Our target is a domain from a plant protein, the reverse transcriptase Ty1/copia-type domain-containing protein of Pentapetalae, and the binder is a helical miniprotein of 76 residues.

Here is the target: MKDLGKLKYFLGLEIARGPEGIYVSQRKYALDIIVEAGLLNAKPCSVPTELNHKLALASALPHTNPQQYRRLIGRHIYLTFTRLELSYNVHILSQFMQNPLEEHWLAGLRVVKYLKGCPGQGIMLRSDCDMKLTAL

And here is the starting binder: QNEKLKKAARNFKNFIKQVFLALFGIDIDDDDLEALLEADDDDDDDDDDDRDDRVEVLQLLSEIRSKNFKRLLKLQ

A model of the two together, with the target as the first chain:
Amino acid sequence: MKDLGKLKYFLGLEIARGPEGIYVSQRKYALDIIVEAGLLNAKPCSVPTELNHKLALASALPHTNPQQYRRLIGRHIYLTFTRLELSYNVHILSQFMQNPLEEHWLAGLRVVKYLKGCPGQGIMLRSDCDMKLTAL
Amino acid sequence: QNEKLKKAARNFKNFIKQVFLALFGIDIDDDDLEALLEADDDDDDDDDDDRDDRVEVLQLLSEIRSKNFKRLLKLQ
Repeated sequence: MKDLGKLKYFLGLEIARGPEGIYVSQRKYALDIIVEAGLLNAKPCSVPTELNHKLALASALPHTNPQQYRRLIGRHIYLTFTRLELSYNVHILSQFMQNPLEEHWLAGLRVVKYLKGCPGQGIMLRSDCDMKLTAL
Repeated sequence: QNEKLKKAARNFKNFIKQVFLALFGIDIDDDDLEALLEADDDDDDDDDDDRDDRVEVLQLLSEIRSKNFKRLLKLQ
């Protein structure tokens, strides 16, 4: 696995240059999150978790390992660099990092299940398109 | 050159620390940052051809995310 040699993986990022620009994804990073959460065999979700203000009113059951929650959310914050659709959900979940409840942990796991359905999704970086518009 | 990539990586890591602190109130230390980024492959000594692409990605990603973070701070 480590000797595949041809993978361009650095700082949690995967890069592929093409004629349209540079494609950037975090496939291995997302898979590492899934494995660490114990969800490799879980069913994927097709959408990010549906978060609402009711998470601020969640049940009184504390999550037994707050550092585990903070680690998961921290990794999701970095994922928003290539997965902008997660930004709102991750921002909501980050509000509970100091004293997470079990419902917050379960909401975090639902985001992981969403990643299982699309772990290789990334972004295309195009540096020259905006430069032409600026020159006009 | 290796120095351009090292500088770009340092700037990118500093940007990530700023994101964590400014948007999420988290003061991430250097050890946690290295673990977050899975930055264990300093021993890659065989491929110079990718260095310019790596530098470009780090710079563009920081630039784009900086603009988007202003939109996420709807209460500023």

The site has several parts. A helical face of the target displays I77, Y78 and F81, and meets the binder's first helix. A target loop running from L7 to L13 lies near the charged K28, D32 and R75, and this region meets the binder's second helix and the acidic stretch after it. Target strands carrying I15, R17, I22 and L125 meet the third helix.

Every structure and binding effect we discuss comes from computation, with no measurement behind it. Each candidate adds a mutation to the current lead, initially the starting binder, and is compared with that lead.

We begin with A39I, and the predicted strength of binding persists. The binder's A39, in the loop after the second helix, only grazes the target's L11, whereas isoleucine rests against it. That small hydrophobic addition apparently counts for little, and we keep the alanine.

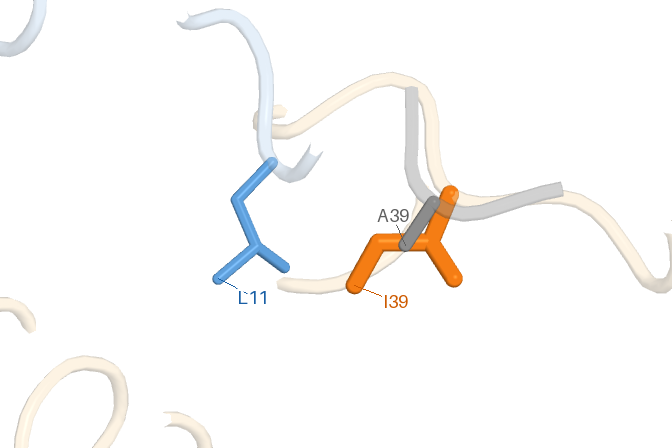
A39I beside the target's L11, with the old side chain in gray, the new one in orange and target residues in blue. The close-ups each come from a single predicted structure, whose polar contacts are dashed; the text goes by what most predictions agree on, which may be fewer bonds.

The I16V variant's modelled binding parallels the current lead. This position in the first helix sits against the target's Y78 and F81, and valine reaches both despite being a methyl group smaller. The binder's F24 also picks up the target's V90. Either branched side chain seems adequate, and isoleucine stays.

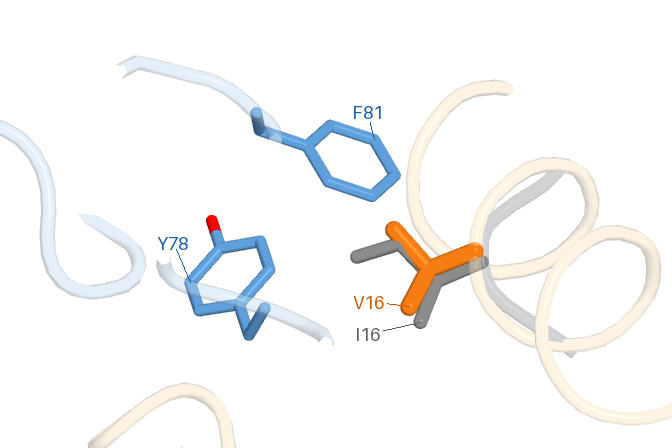
I16V with the target's Y78 and F81.

Following L37Q, predicted affinity decreases sharply. The binder's L37, in the second helix, nestles against the target's L11 and Y78 and makes a backbone-to-backbone hydrogen bond with the target's G12. With glutamine, the complex cannot be modelled with confidence, so we have no new contacts to read. A polar amide is probably a poor occupant of this hydrophobic spot.

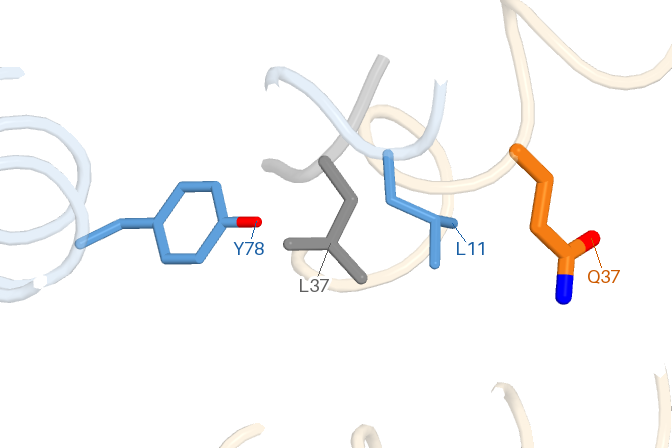
L37Q, laid onto the earlier design's pose, with the target's L11 and Y78.

For the F24Y variant, the computed strength of binding grows. Both rings lie against the target's I77 and S94, while elsewhere the binder's D50 and F69 lose touch with the target's K8 and F81, respectively. Tyrosine's hydroxyl may suit a partly polar setting beside a serine, but no new hydrogen bond appears, and the contacts don't explain the gain. F24Y is carried forward as the current lead.

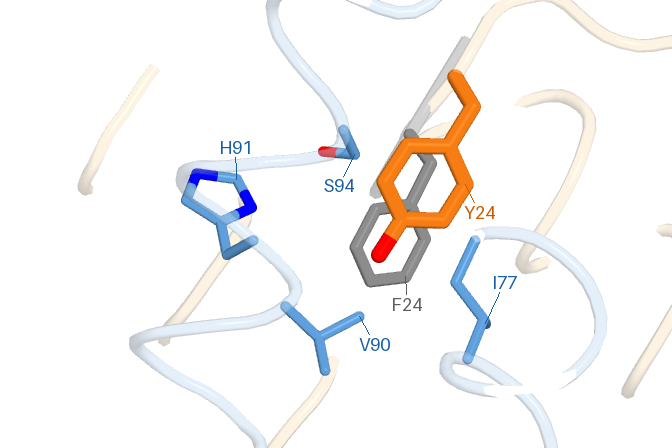
F24Y among the target's I77, V90, H91 and S94.

The R65P variant is predicted to underperform the current lead by a wide margin. In the third helix, arginine leans on the target's F81 and hydrogen bonds to its backbone. Proline keeps no lasting contact, the pose shifts, and the binder's L61 also leaves the target's F81. Since proline lacks the amide hydrogen a helix needs, the cost may reflect a distorted helix as well as the missing arginine.

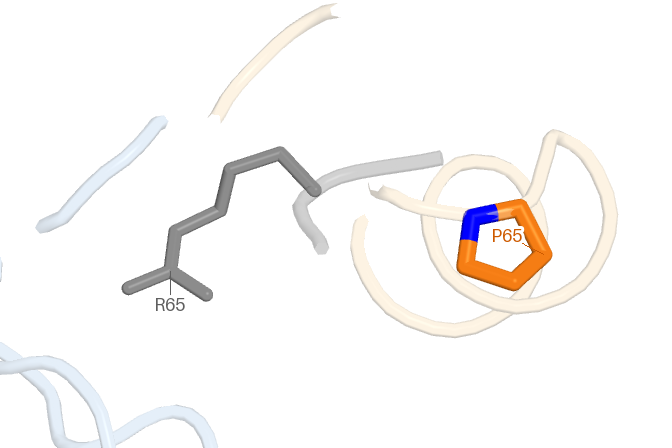
R65P, with the old binder laid onto the new pose and no target residue near enough to draw.

With D48Q, expected affinity is maintained. Neither side chain at this third-helix position holds a steady contact with the target, so removing the charge plausibly matters little. The binder's D42 does gain a contact with the target's F10, but the current lead stands.

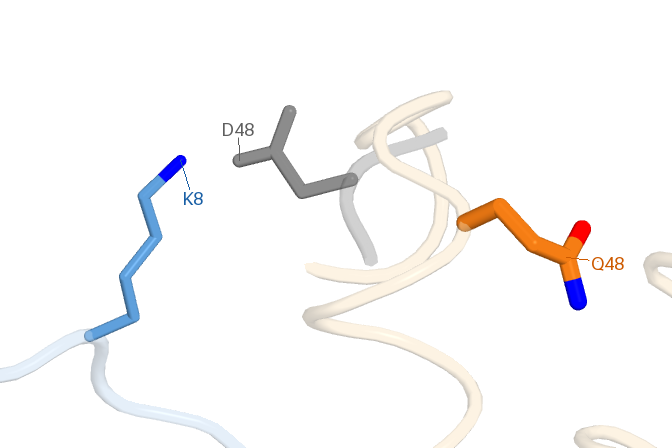
D48Q and the target's K8.

For L37H, the predicted strength of binding shrinks. Histidine still touches the target's L11 and Y78, and also its G12 and Y29, but the backbone hydrogen bond moves from the target's G12 to its Y9. The binder's L36 and E38 lose their hydrogen bonds to the target's Y29 and Y9, respectively, although L36 finds another with the target's R75. Taken with glutamine, this suggests that the spot prefers leucine's nonpolar shape to a polar group.

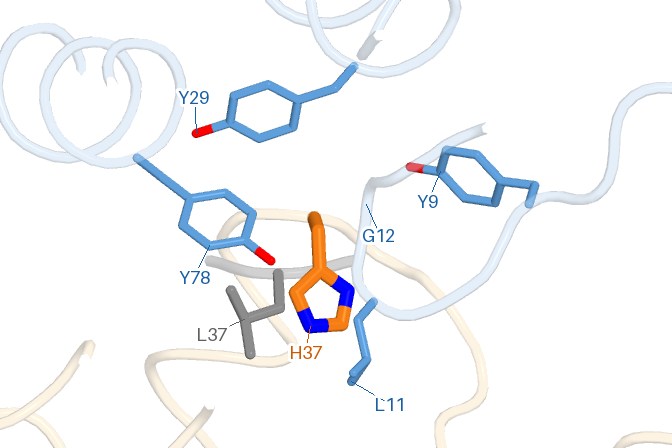
L37H surrounded by the target's Y9, L11, G12, Y29 and Y78.

The F15G variant underperforms the current lead in modelled binding. The binder's F15, in the first helix, packs against the target's F81, and glycine leaves nothing to do that job. The binder's R65 also loses its hydrogen bond to that residue's backbone. A new salt bridge from the binder's D47 to the target's K8 does not make up the difference. Lost aromatic packing and glycine's poor fit in helices could both contribute.

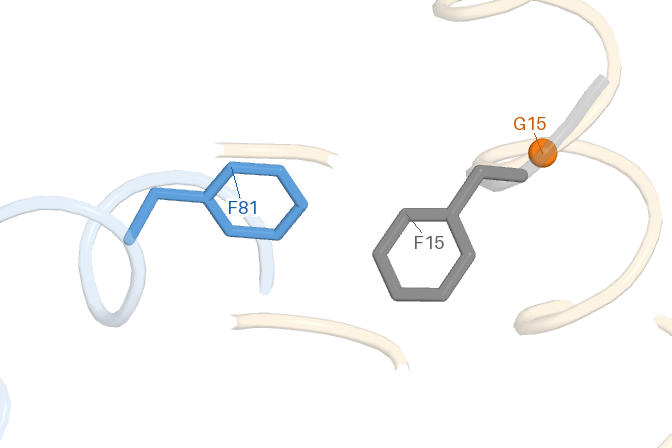
F15G beside the target's F81.

After I26V, computed affinity holds level. Isoleucine, in the loop following the first helix, rests on the target's M97, and the shorter valine just brushes it. Close packing here seems to add little, and the current lead is unchanged.

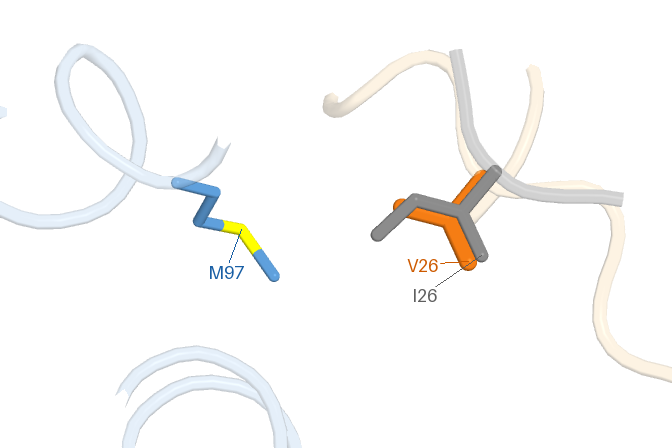
I26V and the target's M97.

For the N68S variant, predicted binding keeps its strength. Asparagine in the third helix touches the target's L84, and serine lets that contact go. Meanwhile the binder's D50 and F69 return to the target's K8 and F81. An amide against a leucine probably offers little to lose, and we leave this mutation behind.

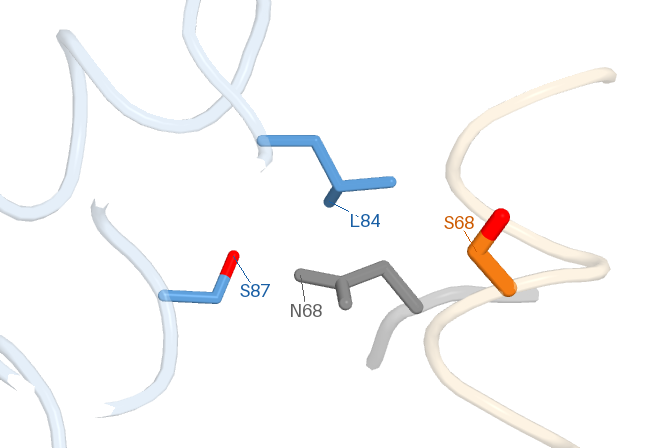
N68S near the target's L84 and S87.

D46Q is expected to bind on a par with the current lead. In this design, neither aspartate nor glutamine at this loop position steadily engages the target. The binder's D50 forms a salt bridge with the target's K8, which suggests that the acidic stretch has charge to spare. We retain the aspartate.

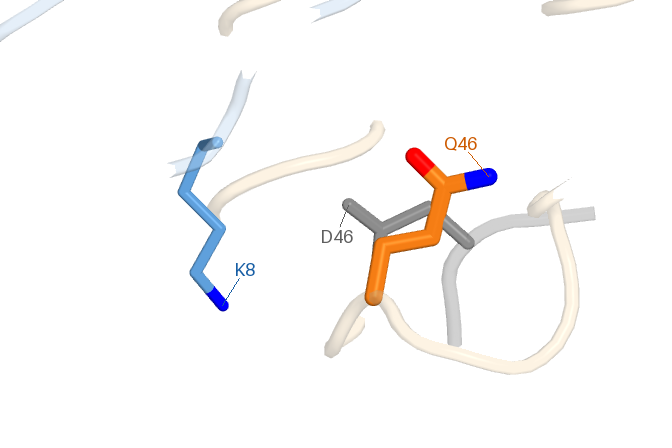
D46Q with the target's K8.

Following R54Q, modelled affinity is maintained. Arginine in the third helix lies against the target's F10, and glutamine does the same, while the binder's D46 comes to touch the target's K8. The positive charge therefore looks dispensable when a flexible side chain preserves the packing. With no gain, arginine remains.

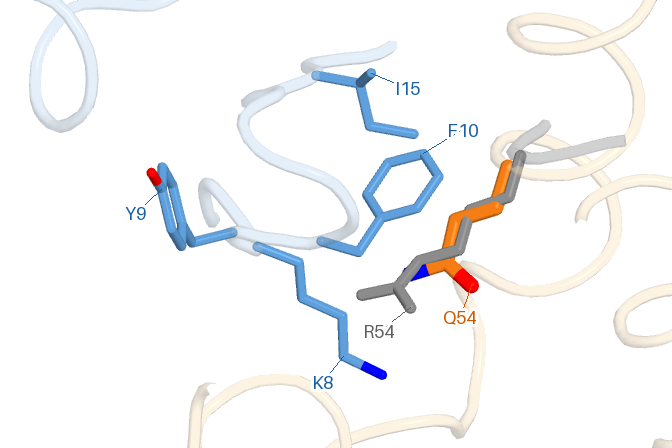
R54Q among the target's K8, Y9, F10 and I15.

For D41E, the predicted strength of binding grows. Aspartate in the binder's acidic loop has no stable partner on the target. Glutamate, longer by a methylene, packs against the target's Y9 and forms a salt bridge with its K28, although it also approaches the like-charged D32.

The neighbours join in: the binder's D42 touches the target's F10 and hydrogen bonds to the backbone of its L11, and the binder's D43 meets the target's K8. The extra reach probably helps settle the whole loop onto the surface. The current lead now carries F24Y/D41E.

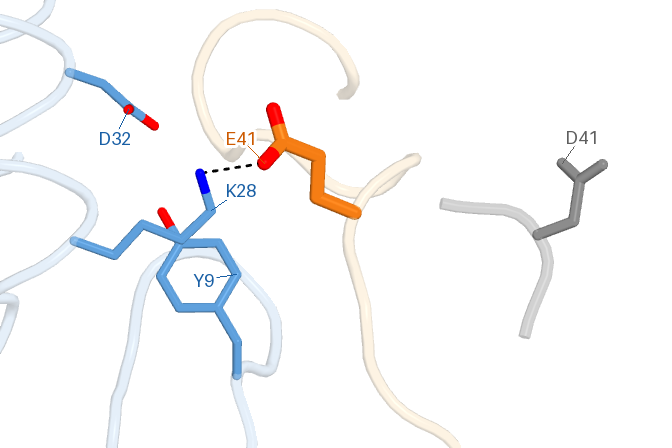
D41E, with the old binder laid onto the new pose, beside the target's Y9, K28 and D32.

The I64Y variant's computed binding falls short of the current lead. Isoleucine in the third helix hardly reaches the target's L125, while tyrosine packs against both I123 and L125. Farther away, though, the binder's E38 loses its packing on the target's Y9 and D32. The larger ring may be nudging the binder out of its preferred seating, but the local contacts alone don't account for the decline.

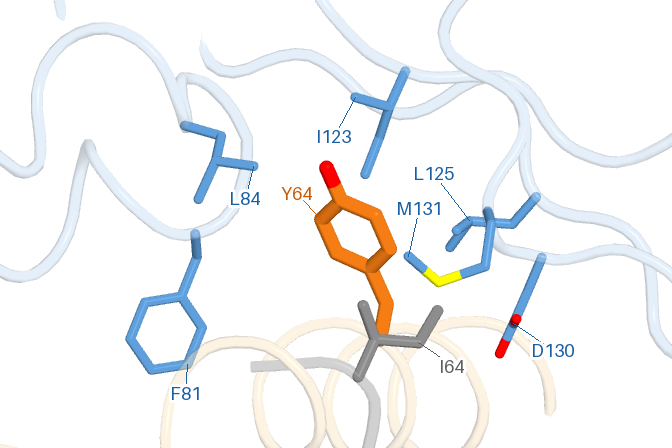
I64Y near the target's F81, L84, I123 and L125.

With R54F, predicted affinity decreases. In the current lead, arginine touches the target's F10 and I15, and phenylalanine extends that to K8, Y9 and L13. But the binder's E38 and E41 both stop packing on the target's Y9, and the binder's D44 loses a backbone hydrogen bond to the target's K8. Given that glutamine is tolerated here in an earlier lead, the likelier problem is a rigid, bulky ring competing with the acidic loop for the same surface.

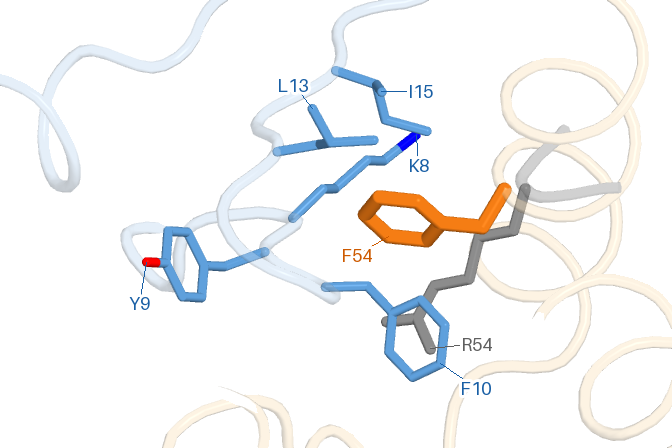
R54F against the target's K8, Y9, F10, L13 and I15.

For the L73F variant, the expected strength of binding persists. Leucine, near the end of the third helix, has no consistent target contact, and phenylalanine merely skims the target's H91. The binder's D53 also stops packing against the target's R17. This position seems too peripheral for a ring to help, so leucine stays.

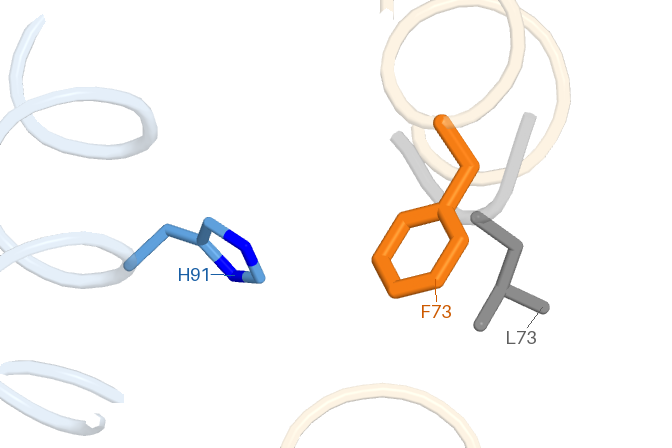
L73F, with the old binder laid onto the new pose, near the target's H91.

F12V is predicted to bind far more weakly than the current lead. The binder's F12, in the first helix, spans the target's Y78 and F81, whereas valine loses Y78 and scarcely reaches F81. The binder's E41 also gives up its packing on the target's Y9 and its salt bridge with K28. We can infer that the large ring fills a central space and helps position other parts of the binder.

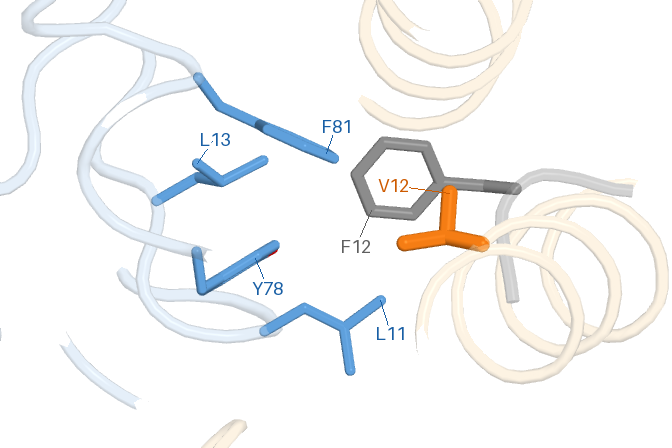
F12V with the target's L11, L13, Y78 and F81.

Following F69W, computed affinity is maintained. Phenylalanine in the third helix touches the target's F81, and tryptophan makes no steady contact. The phenylalanine contact has come and gone in other candidates, which fits a minor role, and we keep the current lead.

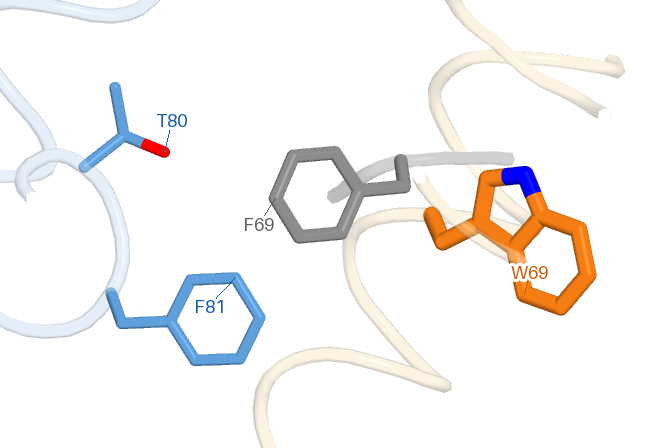
F69W near the target's T80 and F81.

That leaves F24Y/D41E as the best design overall, with a confidently modelled interface and better predicted binding than the starting binder.

Here is its sequence: QNEKLKKAARNFKNFIKQVFLALYGIDIDDDDLEALLEADEDDDDDDDDDRDDRVEVLQLLSEIRSKNFKRLLKLQ

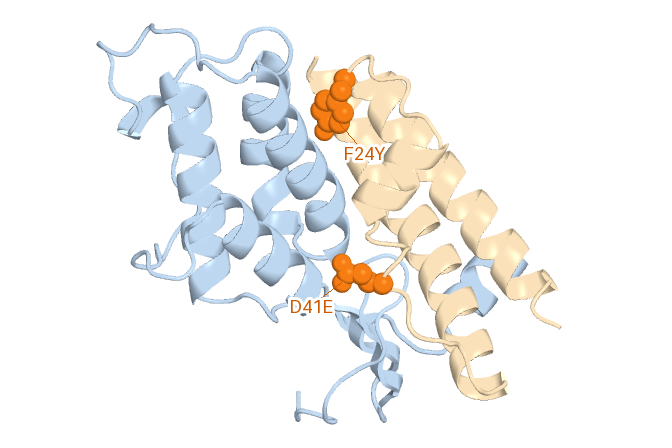
The whole final complex, with the target in pale blue, the binder in pale orange and the side chains that differ from the start as orange spheres.

So what does this target want from a binder? The predictions favor hydrophobic coverage of its Y78 and F81, with large aromatic side chains at binder positions 12 and 15, and either isoleucine or valine at 16. They favor leucine at binder position 37, against the target's L11 and Y78, and tyrosine over phenylalanine at 24, beside the target's I77 and S94.

Among the polar positions, they favor glutamate at binder position 41, long enough to reach the target's K28 and Y9. Binder position 54 does well with a flexible arginine or glutamine, and the arginine at 65, which holds the target's F81, is worth keeping. Binder positions 26, 39, 46, 48, 68, 69 and 73 each tolerate the mutation tried, without a clear gain.

The predictions argue against shrinking the binder's rings at 12 and 15, putting polar groups at 37, placing proline at 65, or adding aromatic bulk at 54 and 64. In these models, a side chain that touches more of the target can still lower affinity, so each new contact has to be weighed against what the rest of the interface gives up.